# Designing a minibinder against ribonuclease VapC

The target is the bacterial ribonuclease VapC: MIGLDTNVLVRYFAQDDAKQSAKATALIESLTDAQPGYLSHVVLIELVWVLQRCYDASREMVAETLERLLRTQGLVVQEAEQVWQALRVYRQGGDFADCLIARAAMAAGCDEVVTFDKGAGKAGMRLL

The starting binder is: QRRYSEEERRALRREKYEKSWLVEIARLEKRDGDGGPGAAEAVARAREEWRLLKEFLAEVDAQ

A model of the two together, with the target as the first chain:
Amino acid sequence: MIGLDTNVLVRYFAQDDAKQSAKATALIESLTDAQPGYLSHVVLIELVWVLQRCYDASREMVAETLERLLRTQGLVVQEAEQVWQALRVYRQGGDFADCLIARAAMAAGCDEVVTFDKGAGKAGMRLL
Amino acid sequence: QRRYSEEERRALRREKYEKSWLVEIARLEKRDGDGGPGAAEAVARAREEWRLLKEFLAEVDAQ
Repeated sequence: MIGLDTNVLVRYFAQDDAKQSAKATALIESLTDAQPGYLSHVVLIELVWVLQRCYDASREMVAETLERLLRTQGLVVQEAEQVWQALRVYRQGGDFADCLIARAAMAAGCDEVVTFDKGAGKAGMRLL
Repeated sequence: QRRYSEEERRALRREKYEKSWLVEIARLEKRDGDGGPGAAEAVARAREEWRLLKEFLAEVDAQ
């Protein structure tokens, strides 16, 4: 099983570097359920940040990218149920990283997640 | 011959990247059997539009 860094995903989707994008495509197309690629929460959070800050991606584009990664054969997503739940909240207007932080904490048995971020109510956090 | 502002060029680059993203998403959907009716045709159309936009942007950037 091979861990994928954020930049491999970016080269694959953006197709913006002739050499690196070709390598990313060959790698991703070679992945199978027997020899999968692994996507961590950290990589997914970084990917969302890159899409928003570097590519000016819409919320819809980000959501479609995340859903495709969750559904792609040969990709294993860290705690995928937590990512699906965060994606649902994200589509409703929440911040993806906040949603995923909250879901991971609840899965670990936390009673609540607290924040100073006024916009985190959609992620299920309590404003301090 | 039309000159494009920096803002117009930035919008074209954003559209180019968005089309590339959608093409690659659709390719994975097709590979995995998750595409709906007409998915192969939709992928082919999107790839052609991306190719034309990439060529157009290269001409704009060469001005």

All structures here are computed rather than measured, so every effect on binding is a prediction.

## 1. R31L

What happens when R31L puts a leucine in place of the binder's Arg31? Predicted affinity is far lower, and the starting design remains the incumbent. From the binder's first helix, Arg31 hydrogen-bonds to the backbone of target Gln73. A leucine side chain cannot donate that bond, which may be why the variant has no reliable bound position.

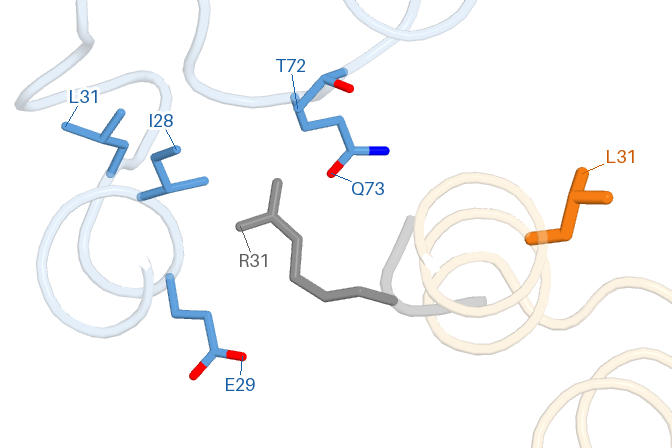
R31L laid onto the earlier design's pose, with the old side chain gray, the new one orange, and target Ile28, Glu29, Leu31, Thr72 and Gln73 blue. In every panel, a dashed line is a polar contact in that particular model; only those that persist from model to model count as bonds in the text.

## 2. E24Q

Does it matter if E24Q turns an acid into an amide? The modelled interaction gets much stronger, making this variant the incumbent. Like the glutamate, binder Gln24 rests against target Tyr12, Phe13 and Gln15, but it adds a hydrogen bond to the Tyr12 backbone. The likely advantage is that an amide can donate to a carbonyl, which a carboxylate cannot. Nearby, binder Leu28 reaches target Thr72, and binder Arg31 gains bonds to the backbone of target Glu29 and Leu31.

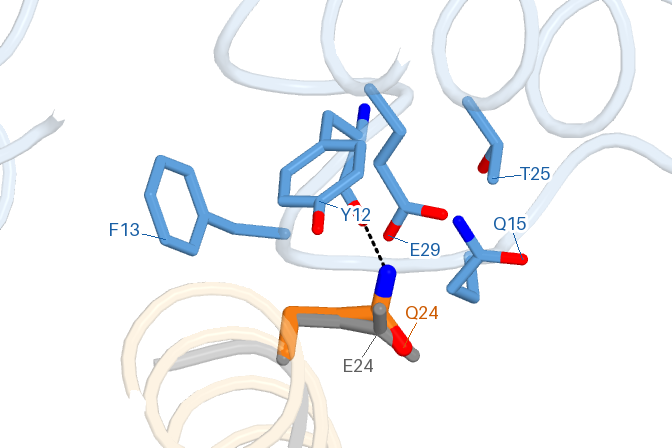
E24Q beside target Tyr12, Phe13, Gln15, Thr25 and Glu29.

## 3. L28M

How does the more flexible side chain of L28M fare? Predicted affinity is essentially unchanged, so the binder keeps Leu28. Both residues touch target Tyr12 and Arg68, while methionine trades target Thr72 for Phe13. This patch seems to accept either nonpolar chain, as they are similar in volume.

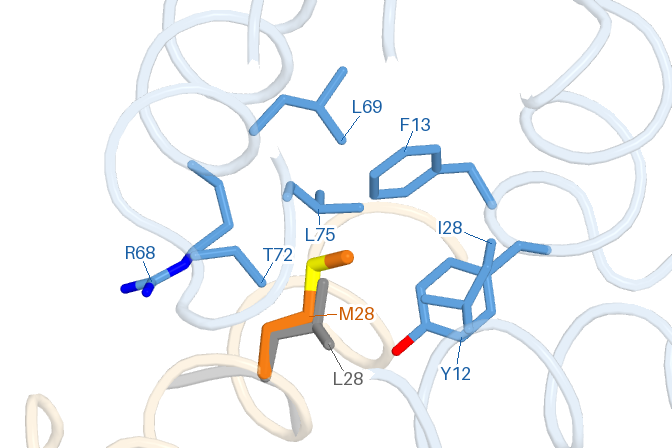
L28M among target Tyr12, Phe13, Arg68 and Thr72.

## 4. D32N

What does the acid-to-amide swap D32N do? It comes out far behind in the prediction, and Asp32 stays. The binder's aspartate forms a salt bridge with target Arg68 and hydrogen-bonds with target Gln73. Asparagine still bonds to the Gln73 backbone and adds that of target Arg71, but loses the salt bridge. Binder Glu29 pairs with Arg68 instead, apparently without making up the loss, which suggests that the placement of the charge matters.

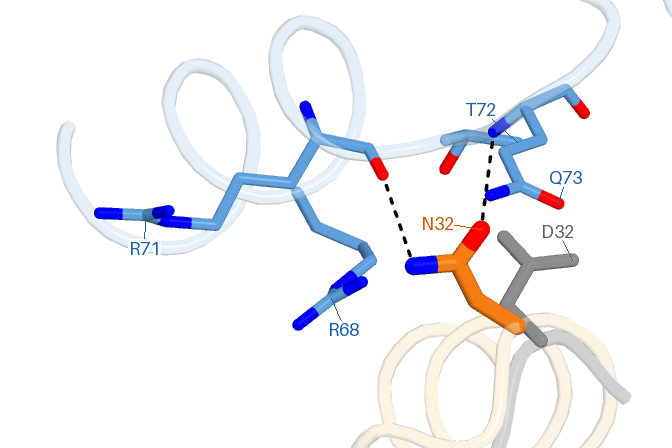
D32N with target Arg68, Arg71, Thr72 and Gln73.

## 5. S20M and I25W

What if S20M and I25W enlarge two side chains at once? The pair is expected to reduce affinity sharply and is not kept. Binder Met20 touches target Ala14 and Gln15 but lacks the serine's bonds to the backbone of target Phe13 and Ala14. Where binder Ile25 lies against target Glu64 and Arg68, tryptophan meets Phe13, Thr65, Arg68 and Leu69. Binder Trp21 and Leu22 both lose contacts, hinting at crowding, though this variant cannot show which mutation is responsible.

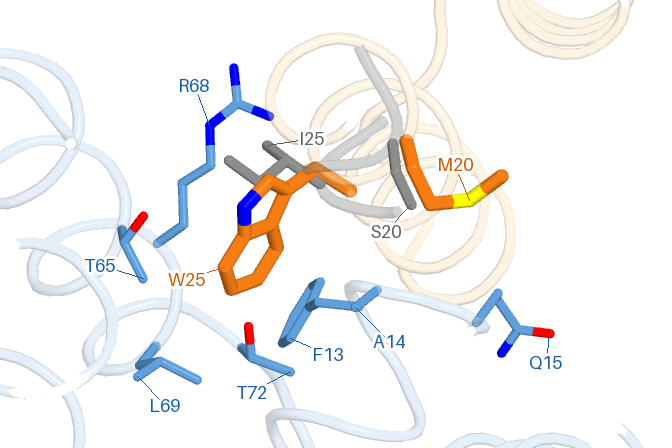
I25W and S20M near target Phe13, Ala14, Gln15, Thr65, Arg68 and Leu69.

## 6. S20Y

How does position 20 respond to a lone mutation, S20Y? The modelled interaction gets much weaker, leaving Ser20 in place. Like methionine, tyrosine leans on target Ala14 and Gln15 without the serine's hydrogen bonds. Binder Trp50 also parts from target Gln15, and binder Leu28 from target Thr72. A bulky residue here probably keeps the helix from sitting close to the target.

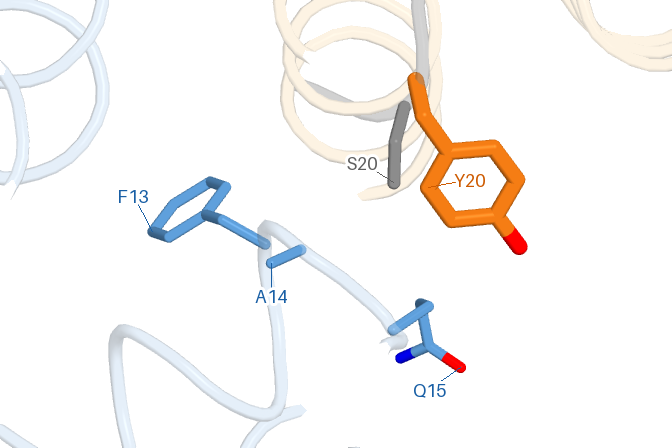
S20Y next to target Phe13, Ala14 and Gln15.

## 7. W21I

What follows when W21I replaces a broad ring system with a branched chain? Predicted affinity is higher, and the incumbent now carries E24Q and W21I. Binder Trp21 spans target Phe13, Ala14, Leu51, Tyr55, Met61 and Thr65, hydrogen-bonding to the last. Isoleucine keeps only Phe13 and Met61, and gains a main-chain hydrogen bond with the Phe13 backbone.

Elsewhere, binder Arg14 gains a bond to the backbone of target Asp56, and binder Glu18 bonds to target Ser58. The smaller residue may let the helix settle into these polar contacts, so a side chain that touches more of the target need not serve the whole interface better.

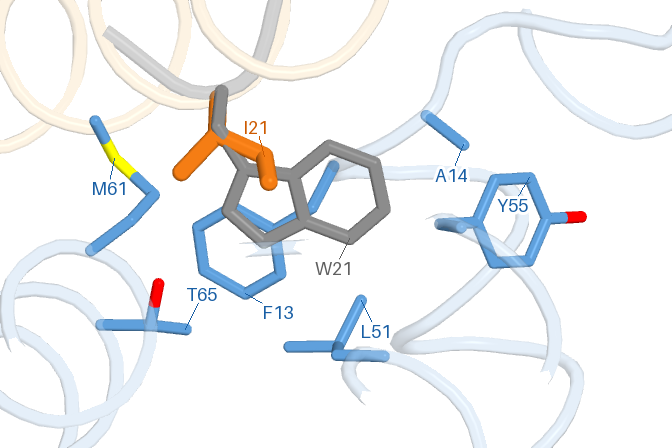
W21I facing target Phe13, Ala14, Leu51, Tyr55, Met61 and Thr65.

## 8. E18I and D32Y

Where does the design land when E18I and D32Y replace two acids? It falls far behind in the prediction, and the incumbent stands. Binder Glu18 bonds to target Ser58 and touches Met61, while binder Asp32 engages target Arg68 and Gln73. The variant cannot be placed on the target with confidence, so its contacts are unknown, and either mutation could be responsible.

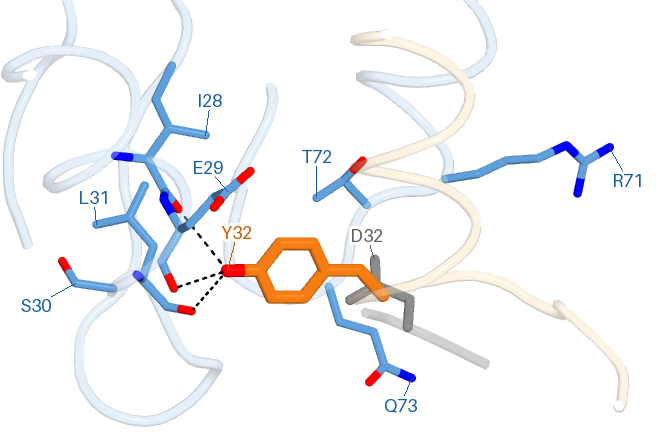
D32Y with target Ile28, Glu29, Ser30, Leu31, Arg71, Thr72 and Gln73.

## 9. I25H and D32Q

What about two polar replacements, I25H and D32Q? Predicted affinity is much lower, so neither carries forward. Binder Ile25 and Asp32 both meet target Arg68, one through packing and the other through charge. Altering both may undo that hold, but no dependable bound structure emerges to confirm this or to separate their effects.

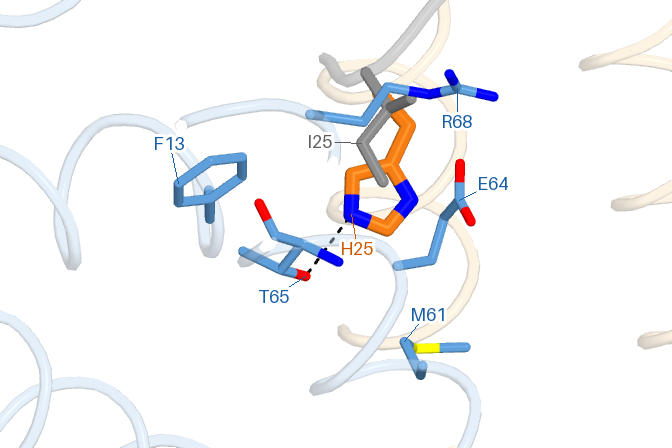
I25H near target Phe13, Met61, Glu64, Thr65 and Arg68.

## 10. D32L

Can leucine, branched much like aspartate, stand in for it in D32L? The mutation is expected to reduce affinity greatly, and the binder retains Asp32. Leucine offers no charge for target Arg68 and no polar side chain for target Gln73, and the variant's placement is uncertain. Together with D32N, this suggests that shape alone is not enough here.

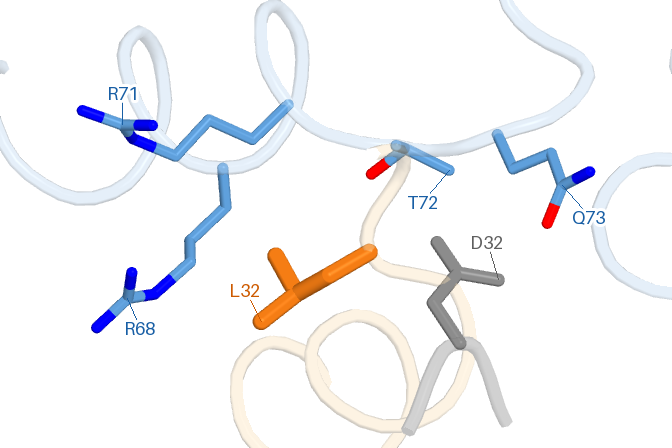
D32L beside target Arg68, Arg71, Thr72 and Gln73.

## 11. L28F

How does the aromatic ring of L28F compare with leucine? The modelled interaction gets weaker, so Leu28 stays. Phenylalanine preserves the contacts with target Tyr12, Arg68 and Thr72 and adds target Ile28. However, binder Arg31 loses its bond to the Ile28 backbone and its packing against target Glu29, and binder Arg14 loses its bond to the target Asp56 backbone. The ring seems to gain contact at other residues' expense.

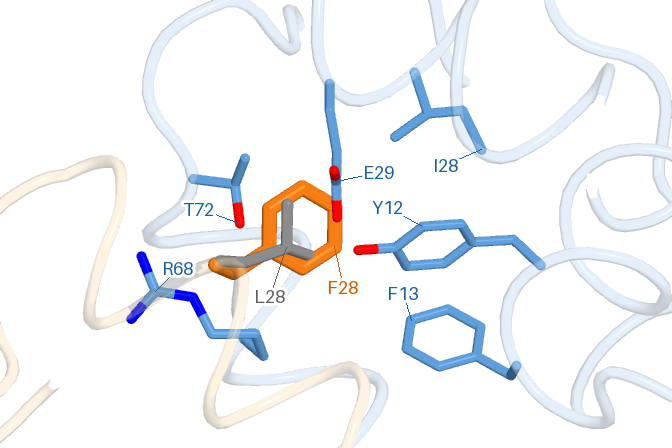
L28F among target Tyr12, Phe13, Ile28, Glu29, Arg68 and Thr72.

## 12. E29Y

What changes when E29Y makes the binder's Glu29 aromatic? The variant comes out about level in the prediction, and the incumbent is retained. Glutamate and tyrosine both lie against target Arg68. The charge at this position appears dispensable, perhaps because binder Asp32 and Asp34 already pair with that arginine.

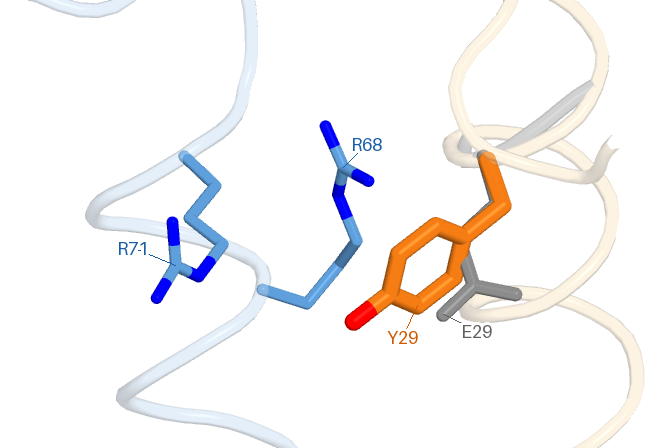
E29Y alongside target Arg68 and Arg71.

## 13. Q24R

What does a positive charge bring in Q24R? Predicted affinity is far lower, and the binder keeps Gln24. Arginine still touches target Tyr12, Phe13 and Gln15 and forms a salt bridge with target Glu29, but the bond to the Tyr12 backbone disappears. Binder Arg31 also stops packing against that glutamate, and binder Ser20 against target Ala14. The new ion pair appears a poor trade for glutamine's fit.

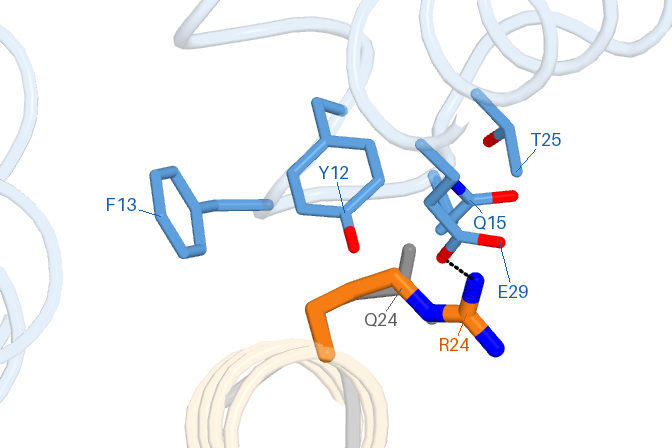
Q24R with target Tyr12, Phe13, Gln15, Thr25 and Glu29.

## 14. I21V

What happens when I21V trims position 21 further? The variant comes out behind in the prediction, so Ile21 remains. Valine still touches target Phe13 and Met61 but lacks the main-chain bond with Phe13, while binder Tyr17 picks up target Leu51 and Ala57. With tryptophan and valine both trailing, isoleucine may be the size that seats the helix best.

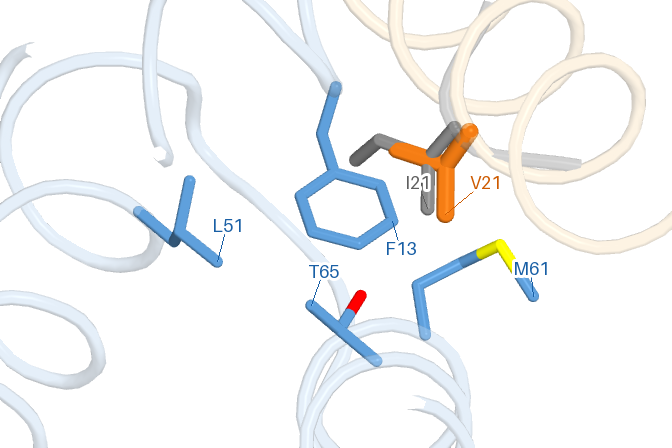
I21V facing target Phe13, Leu51, Met61 and Thr65.

## 15. Q24Y

Does the ring introduced by Q24Y suit the neighbouring target aromatics? The modelled interaction gets far weaker, and the incumbent is unchanged. Binder Gln24 combines packing with a bond to the backbone of target Tyr12, whereas the tyrosine variant yields no trustworthy arrangement. A rigid ring plausibly cannot put a donor where the amide does.

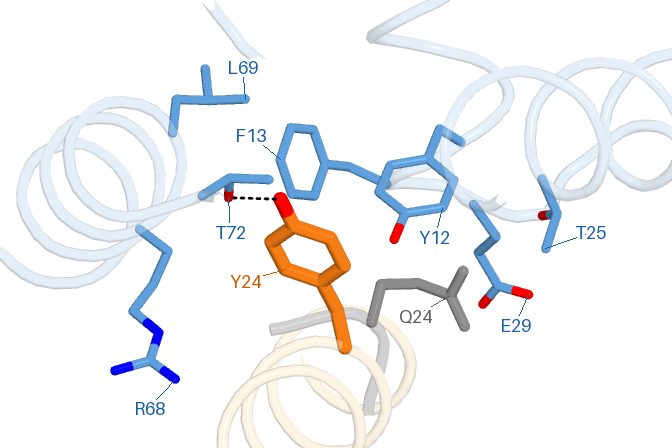
Q24Y near target Tyr12, Phe13, Thr25, Glu29 and Arg68.

## 16. E18D and L28F

How does L28F fare when joined by E18D? Together they are expected to reduce affinity, and neither is kept. The shorter binder Asp18 still touches target Met61 but loses the bonds to target Ser58. Binder Phe28 adds target Phe13 and Ile28, while binder Arg31 again loses contacts. Since L28F also trails alone, the effect of E18D is unclear.

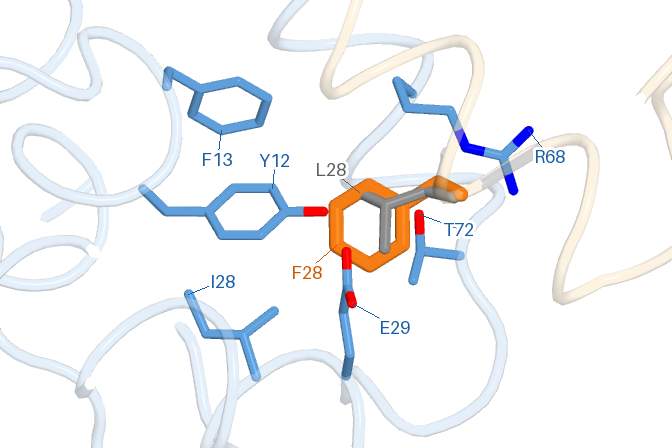
L28F in the double variant, with target Tyr12, Phe13, Ile28, Glu29, Arg68 and Thr72.

## 17. S20A and L53A

What comes of two alanine mutations, S20A and L53A? They are expected to enhance affinity, and both join the incumbent. Binder Ala20 stays against target Ala14 without the serine's hydrogen bonds, and position 53, in the second helix, has no lasting target contact before or after. Binder Gln24 gains a bond to target Thr25, while binder Arg14 loses one to the target Asp56 backbone. Small size may matter more than hydrogen bonding at position 20, but neither mutation can be credited alone.

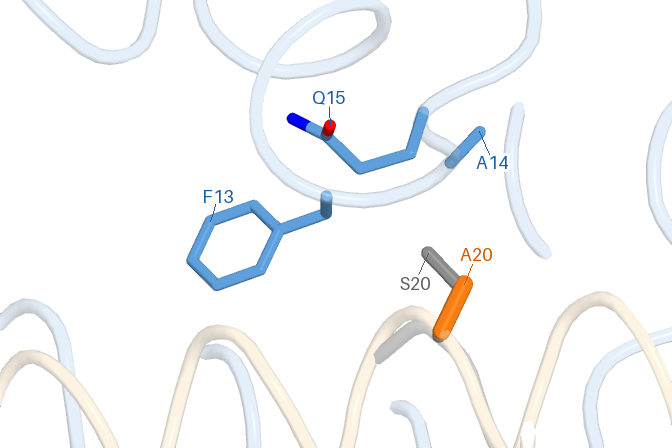
S20A next to target Phe13, Ala14 and Gln15.

## What this target wants from a binder

The best design overall carries S20A, W21I, E24Q and L53A, and its predicted affinity is far higher than that of the start.

Its sequence is: QRRYSEEERRALRREKYEKAILVQIARLEKRDGDGGPGAAEAVARAREEWRLAKEFLAEVDAQ

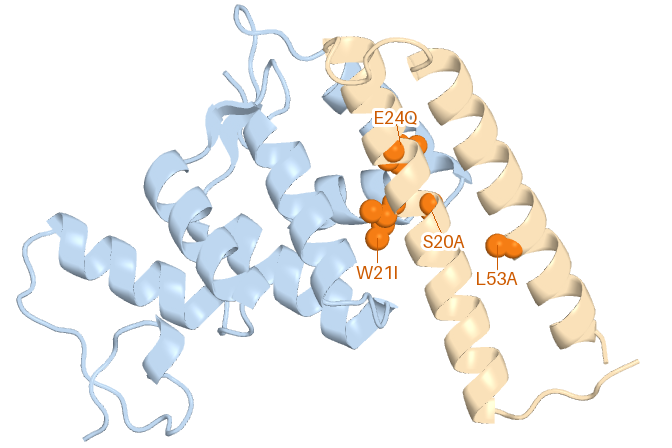
The final complex, with the target pale blue, the binder pale orange and the side chains that differ from the start as orange spheres.

The binder's first helix carries most of the interface, and the predictions favor well-placed polar groups along it. Gln24 bonds to target Tyr12 and Thr25, Arg31 bonds to the target backbone, and Asp32 links target Arg68 and Gln73. Supporting contacts, not tested individually, join binder Arg14, Glu18, Arg27 and Asp34 to target Asp56, Ser58, Glu29 and Arg68, respectively.

Between these anchors, the predictions favor modest side chains: a small residue at position 20 against target Ala14, isoleucine at 21 against target Phe13 and Met61, and leucine or methionine at 28 against target Tyr12 and Arg68. Binder Ile25 is reasonable to keep, though its replacements appear only in pairs, and binder position 29 accepts glutamate or tyrosine.

The modelled results argue against large aromatics at binder positions 20, 21, 24 and 28, a charge at 24, valine at 21, leucine at 31 and removing the charge at 32. A contact gained by one side chain should always be weighed against what the rest of the helix gives up.